# Nanobody variants against a DUF2293 domain-containing protein

The target was a DUF2293 domain-containing protein from Hyphomicrobiales.

Target sequence: MTTKRQQAIAKALTSTIPRVPYFDAEAIRGAAGSRRMRDLPPATALWLAAVAYIRHAHTDYDTLLDDGYGRDAARFFVVDAINDVLDRWGATRRLEPDATDEGDDLASGRIDDDQE

Starting nanobody, numbered sequentially along the chain: ELQLVESGGGLVQAGGSLTVSCAASGRISGIGNIGWSRQAPGKERELVAGITSEGSLKYADTVKGRFTISRDNAKNTLYLQMNSLKPEDTAMYYCAAMAKLFWGVDTLYWGQGTQVTVSG

Predicted starting complex, target first:
């Protein structure tokens, strides 16, 4: 069953990262539709889920953590790799270096639910 | 390939100042984010200060207002000015840069580090 929220997330995905491969899109939609993100506007949830997904699935982020880098250092060094993936997926937004910490906070369960 | 060489470390009293430098040389096709990380024994390597590929600055909360990162593009040198040093700042300081490789994914390069020891 596809809810109204799931439909809004799918629409946000198509408008934001129109050339995302199918399997990546499935993972991102699932994360954006999770209970953890339920209070976020759908487009915001989609964006934060996409950034977090790319960081773990398409950059060396987890490898840097395994090599002893702290999370802030690892995030800092992979920002351009994330933006390269976003460019390939036709993204309408870029990850700003300053926003990297905020994306991870929301992936850890914090939700900014008051903005339109 | 990129080579990074740190210098300027040493022993300094608490409250003192020190500048560490990082000279870059070699062939690269593009530069991503660059910065300073530090590692004390038994700890993970933490970001201290960084400069994004677009020129924005980032500082760890623990060093804000005391440390200043800067870059001299003509000399291919990155600097970290450290003021009001505390014993907690004692660590090996590493310069690091994410560089774009020809035909490959971005790779993180770092130097051998320079030791900063704050006594008192």
């Amino acid at each position: 069953m596809t809810t109204k929220r799931q439909q809004a997330i799918a629409k946000a995905l198509t408008s934001t990262i129109p050339r995302v491969p199918y399997f990546d899109a499935e993972a991102i939609r699932g994360a954006a539709g999770s209970r953890r993100m339920r209070d976020l506007p759908p487009a915001t949830a989609l964006w934060l889920a996409a950034v977090a997904y790319i960081r773990h699935a398409h950059t060396d982020y987890d490898t840097l953590l395994d090599d002893g880098y702290g999370r802030d250092a690892a995030r800092f060094f992979v920002v351009d790799a994330i933006n390269d993936v976003l460019d390939r997926w036709g993204a309408t937004r870029r990850l700003e270096p300053d926003a990297t910490d905020e994306g991870d906070d929301l992936a850890s369960g914090r939700i900014d639910d008051d903005q339109e | 390939e990129l080579q990074l060489v740190e210098s300027g470390g040493g022993l300094v009293q608490a409250g003192g100042s020190l500048t560490v430098s990082c000279a870059a040389s070699g062939r690269i096709s593009g530069i991503g984010n660059i910065g300073w990380s530090r590692q004390a024994p038994g700890k993970e390597r933490e970001l201290v200060a960084g400069i994004t590929s677009e020129g924005s600055l980032k500082y760890a909360d623990t060093v804000k207002g005391r440390f200043t990162i800067s870059r001299d593009n003509a000399k291919n040198t990155l600097y970290l000015q450290m003021n009001s040093l505390k014993p907690e700042d004692t660590a090996m300081y590493y310069c690091a840069a994410m560089a774009k490789l020809f035909w490959g994914v971005d790779t993180l390069y770092w130097g051998q580090g320079t030791q900063v020891t704050v006594s008192g």

All structures and changes in binding reported here were predicted, not measured.

## CDR1, CDR2 and CDR3 around target F76 and F77

Trial 1 combined N33Y in CDR1 with M98Y in CDR3. Binder N33 had lain against target F76 and hydrogen-bonded to its backbone, while binder M98 had rested on target F77. The predicted result was a large loss of binding. No reliable pose emerged. The tyrosines may have crowded the target's rings or removed a useful hydrogen bond, but their effects were not separated.

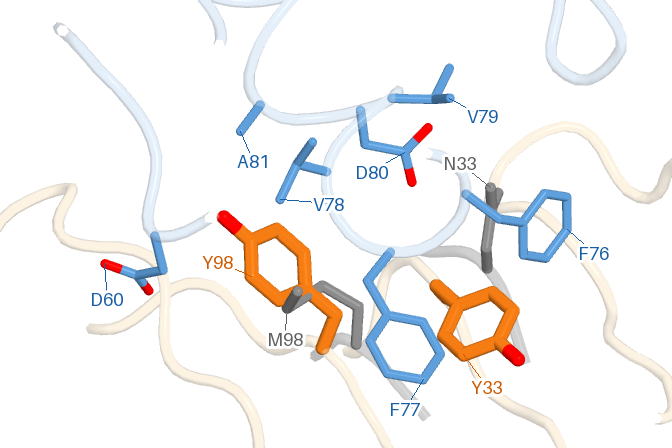
N33Y and M98Y near target F76, F77 and D80, with old side chains in gray, new ones in orange and target residues in blue. Only one of the repeated predictions is pictured each time, with dashes for its possible hydrogen bonds; only those that persist from model to model count as bonds in the text.

Trial 2 paired G35I in CDR1 with K58R in CDR2. The glycine had grazed target F77, and the lysine had leaned on target F76. Against the incumbent, still the starting design, the variant was predicted to be a poorer binder. Its placement was uncertain, although a branched isoleucine plausibly needed more room than glycine had occupied.

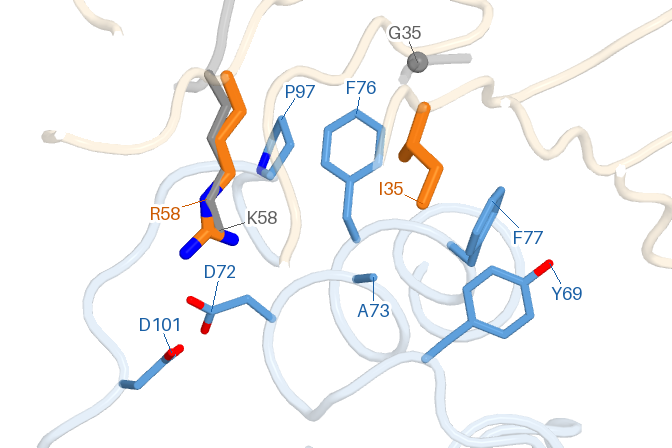
G35I and K58R with target residues including A73, F76 and F77.

Trial 3 made the single replacement G35W at the same glycine beside target F77. This was expected to weaken binding. The complex could not be modelled with confidence. As nothing else had changed, the result suggested that this position had too little space for an indole, despite the aromatic partner nearby.

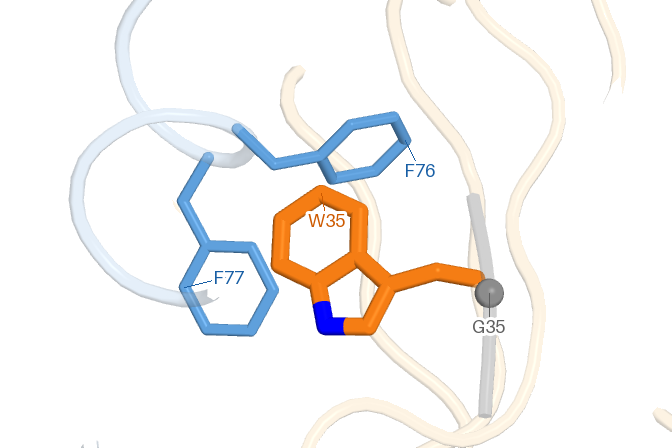
G35W beside target F76 and F77.

Trial 4 introduced G50F and I51M in CDR2, where both original residues had only brushed target F76. The pair was predicted to make the nanobody a much looser binder. No dependable contacts could be assigned. A phenyl ring in place of glycine may have obstructed the approach of target F76, though the methionine could also have contributed.

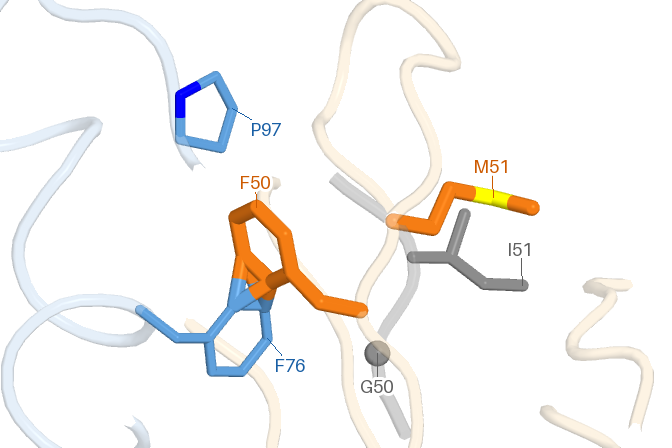
G50F and I51M with target F76 and P97.

Trial 5 joined N33D, at the asparagine bonded to the backbone of target F76, with G50A, at the glycine bordering that residue. The combination was computed to be strongly detrimental to binding, and the pose was unresolved. Aspartate resembles asparagine in size but is charged and lacks its amide donor, so it may have broken the hydrogen bond. Alternatively, even a methyl group at binder position 50 may have been too much.

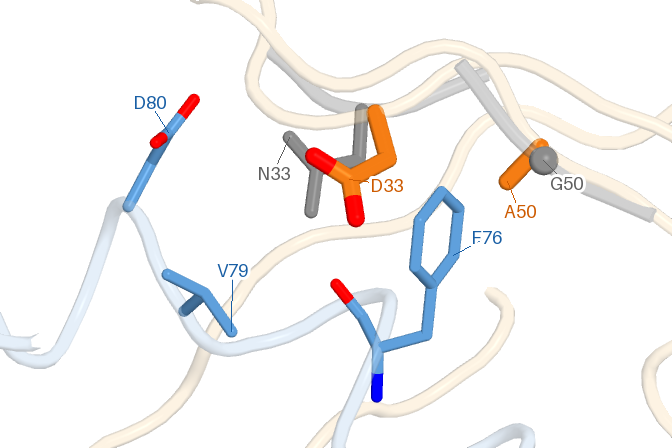
N33D and G50A, laid onto the earlier design's pose, with target F76, V79 and D80.

Trial 6 tested G50V with A96V in CDR3. The glycine had skimmed target F76, and the alanine had sat against target F77. In predicted binding, the variant ranked far below the incumbent. It had no convincing pose, possibly because branched side chains could not fit where small residues had let the rings come close.

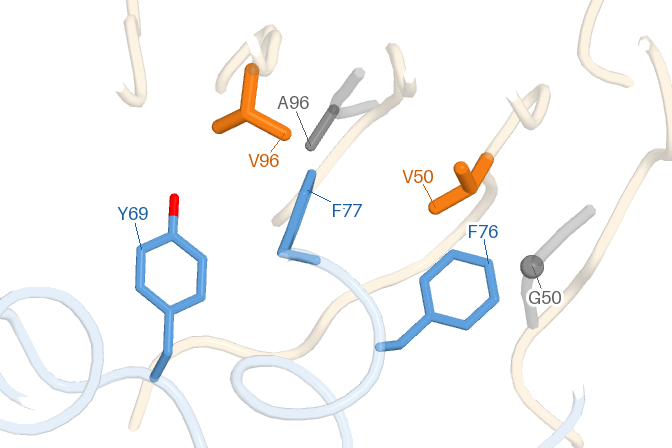
G50V and A96V with target Y69, F76 and F77.

Trial 7 combined I34F in CDR1 with T52L in CDR2. The isoleucine had marginal contact with target F76 and F77, and the threonine had lain against target P97. The predicted result was essentially no change in binding, and the incumbent was retained. Binder F34 only grazed target F76, while binder L52 met both F76 and P97. The added nonpolar contact either mattered little or was offset.

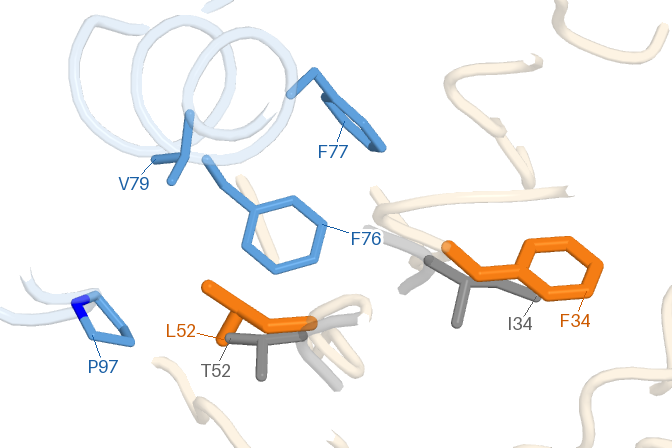
I34F and T52L with target F76, F77, V79 and P97.

Trial 8 introduced G35P and G50F at the glycines that had lightly touched target F77 and F76, respectively. The variant was predicted to be a far poorer binder than the incumbent, and its orientation was uncertain. Proline could have distorted the backbone, and phenylalanine could have crowded the interface.

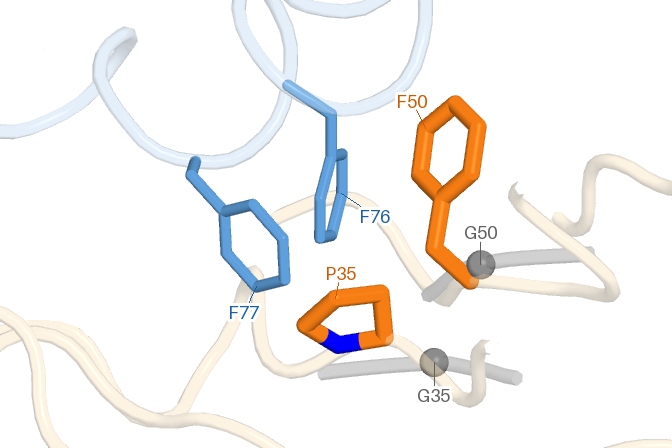
G35P and G50F beside target F76 and F77.

Trial 9 paired I51P with L108Y in CDR3. The isoleucine had scarcely reached target F76, whereas the leucine had nestled against target L64, Y69 and F77. The pair was expected to weaken binding. No trustworthy pose was obtained. Proline may have disturbed the strand leading into the CDR2 turn, so the tyrosine could not be judged independently.

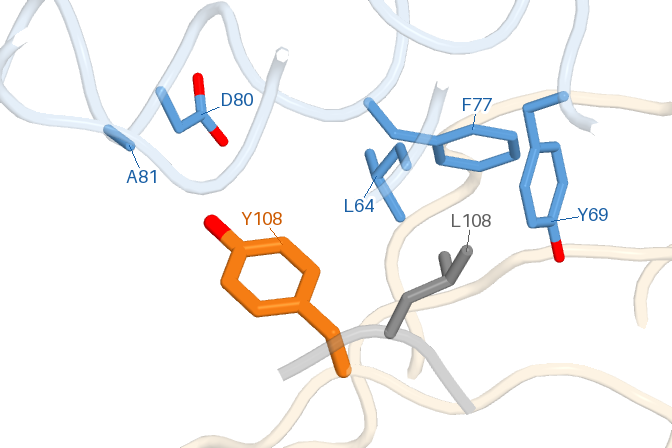
L108Y, laid onto the earlier design's pose, with target residues including L64, Y69 and F77.

Trial 10 tested N33F alone, replacing the asparagine that both touched target F76 and bonded to its backbone. This was predicted to make the nanobody a looser binder. The new contacts could not be established. Phenylalanine has no side-chain hydrogen-bond donor or comparable acceptor, and the result suggested that a compact amide suited this site better than a ring.

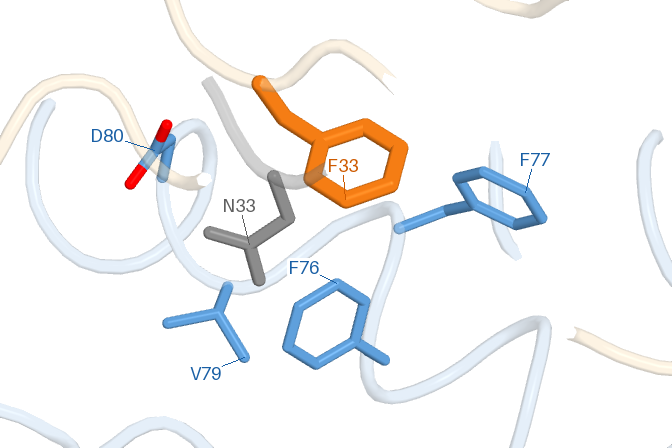
N33F with target F76, F77, V79 and D80.

## CDR3 at target L64, Y69 and F77

Trial 11 made the replacement L108F at the leucine that had contacted target L64, Y69 and F77. It was computed to benefit binding, and the variant became the incumbent. Binder F108 kept the same partners. Its larger, flat side chain probably fitted this hydrophobic and partly aromatic patch more fully.

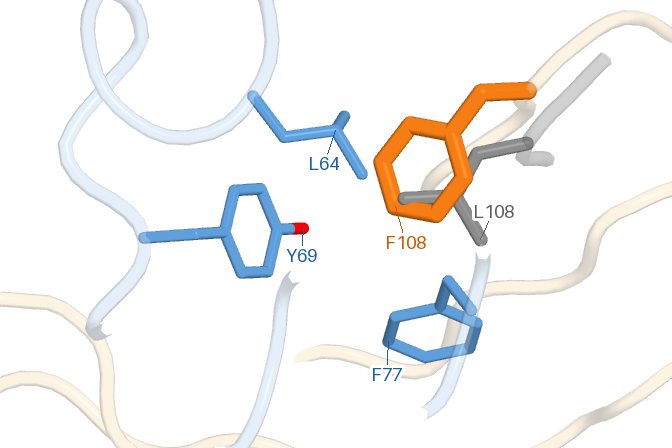
L108F with target L64, Y69 and F77.

Trial 12 applied F108P to the phenylalanine now seated against target L64, Y69 and F77. In predicted binding, the variant ranked far below the incumbent, so F108 stayed. The proline touched target D60 and L64 but no longer reached Y69 or F77. Loss of that aromatic packing, perhaps with a constrained backbone, was the likely cause.

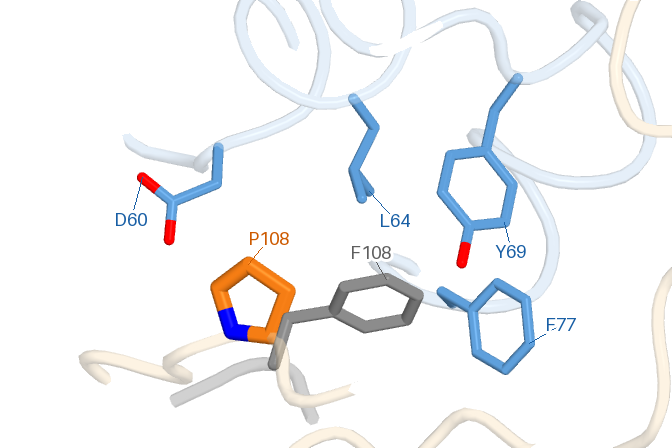
F108P with target D60, L64, Y69 and F77.

## The CDRs bordering target F76 and F77

Trial 13 combined A97Y and W103T in CDR3. The alanine had just brushed target F77, and the tryptophan had made no persistent target contact. The predicted result was an improvement in binding, and both replacements joined F108 in the incumbent. Binder Y97 still only grazed target F77, binder T103 had no stable partner, and framework residue L47 lost its contact with target F77. These contacts did not explain the gain.

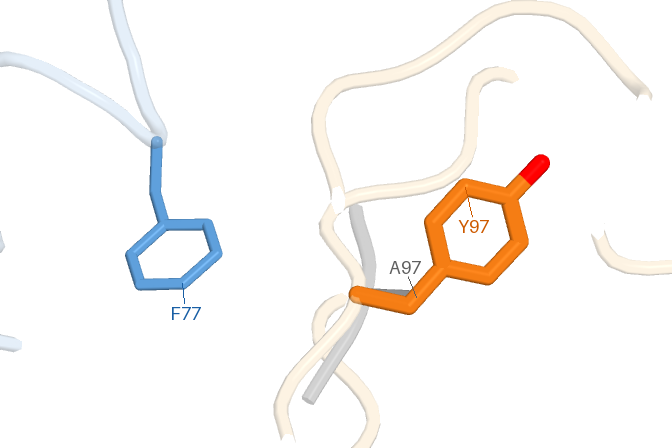
A97Y beside target F77.

Trial 14 introduced N33W and M98V. The asparagine had retained its packing and hydrogen bond at target F76, and the methionine had rested on target F77. Against the incumbent, the variant was predicted to be a much poorer binder. It could not be placed reliably. Loss of the amide again offered a plausible reason, and the shorter valine may also have fallen short of target F77.

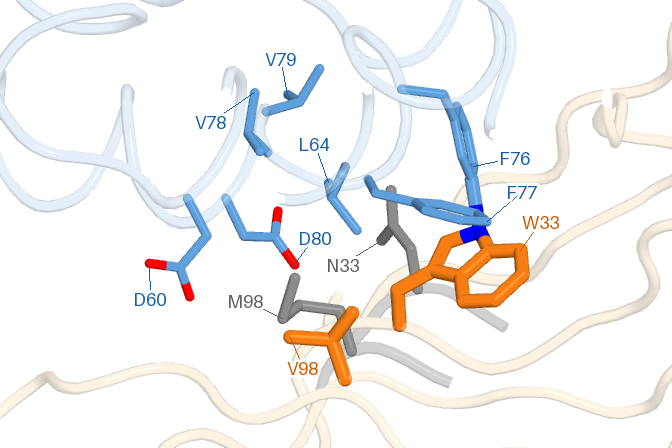
N33W and M98V with target residues including F76, F77 and D80.

Trial 15 tested I34Y and I51Y. Both isoleucines had lain at the fringe of target F76, with binder I34 also skirting F77. The pair was expected to weaken binding and was not kept. The tyrosines made the same faint contacts, and binder K58 came to rest on target F76. The contacts did not account for the loss, which may have reflected strain within the nanobody.

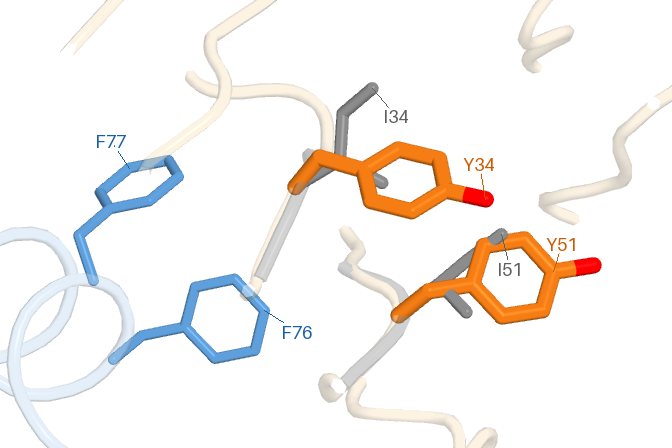
I34Y and I51Y with target F76 and F77.

## CDR2 and CDR3 near target D80, D84 and P97

Trial 16 paired E54W in CDR2 with D106W in CDR3. The glutamate had grazed target R94, and the aspartate had sat near the like charge of target D84. The pair was predicted to make the nanobody a tighter binder, and both were carried forward. Binder W54 lay against target P97, binder W106 covered target D80, A81 and D84, and binder K58 met target F76. Relief of repulsion and broader packing probably helped, although neither replacement could be credited alone.

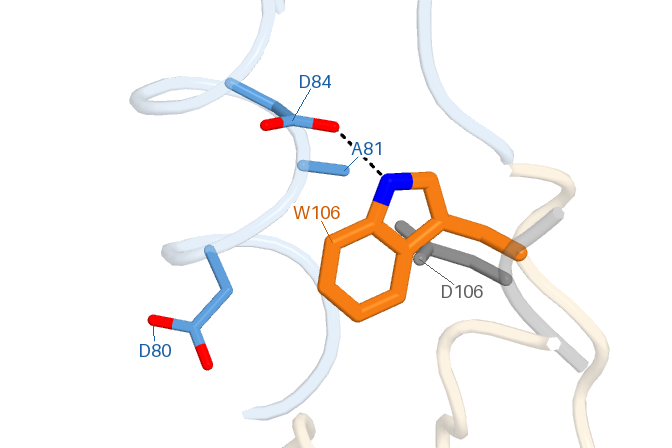
D106W with target D80, A81 and D84.

Trial 17 combined I34V, at the isoleucine skirting target F76 and F77, with W106Y, at the tryptophan covering target D80, A81 and D84. The combination was computed to be detrimental to binding, and the incumbent stood. Both new residues kept their predecessors' partners, leaving the cause unclear. Either smaller side chain may have packed less completely.

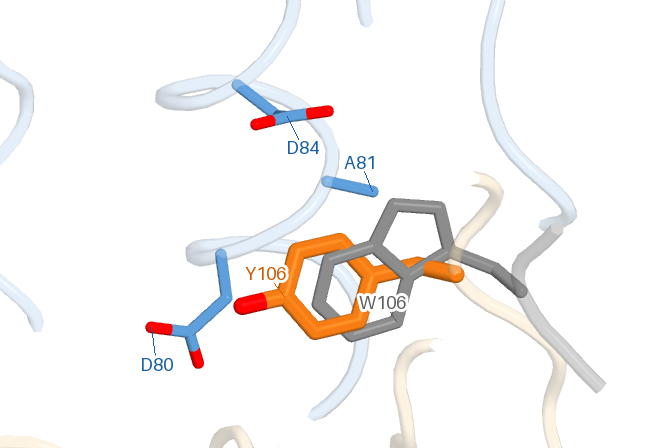
W106Y with target D80, A81 and D84.

## The whole interface

The best design carried E54W, A97Y, W103T, D106W and L108F. It ranked far above the starting design in predicted binding, and its interface was modelled with confidence.

Final sequence: ELQLVESGGGLVQAGGSLTVSCAASGRISGIGNIGWSRQAPGKERELVAGITSWGSLKYADTVKGRFTISRDNAKNTLYLQMNSLKPEDTAMYYCAYMAKLFTGVWTFYWGQGTQVTVSG

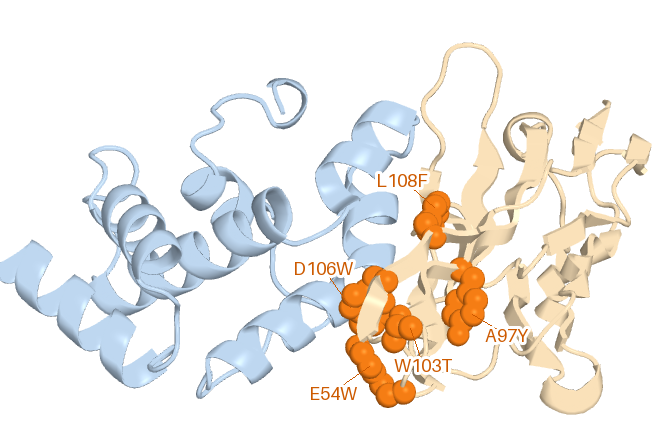
The final complex, with the target in pale blue, the binder in pale orange and side chains that differ from the start as orange spheres.

The predictions favored a binder fitted closely around target F76 and F77. Binder N33, L47 and K58 met the first, and binder A96, M98 and F108 met the second. The clearest preferences, each from single replacements, were phenylalanine over leucine or proline at binder position 108, a hydrogen-bonding asparagine over phenylalanine at 33, and glycine over tryptophan at 35.

Along the target's acidic helix, the favored design used S53 to hydrogen-bond with target D80 and K100 to form a salt bridge with target D84. Tryptophans at binder positions 54 and 106 were jointly preferred to acidic residues, and Y97 with T103 was preferred for reasons the contacts did not reveal. In the framework, E44 touched target G70, while R45 made backbone hydrogen bonds with target G68 and G70 and both bonded to and lay against target Y69. Binder E44, R45, L47, S53 and K100 were never varied, so their importance was inferred only from the modelled structure.

The predictions disfavored every variant that replaced binder N33, G35, G50, I51, A96 or M98, and every variant that introduced proline, although most of that evidence came from paired replacements. Overall, they favored keeping the small residues and the amide beside the target's central rings, with aromatic bulk placed toward target L64 and Y69, the D80 to D84 surface, and P97.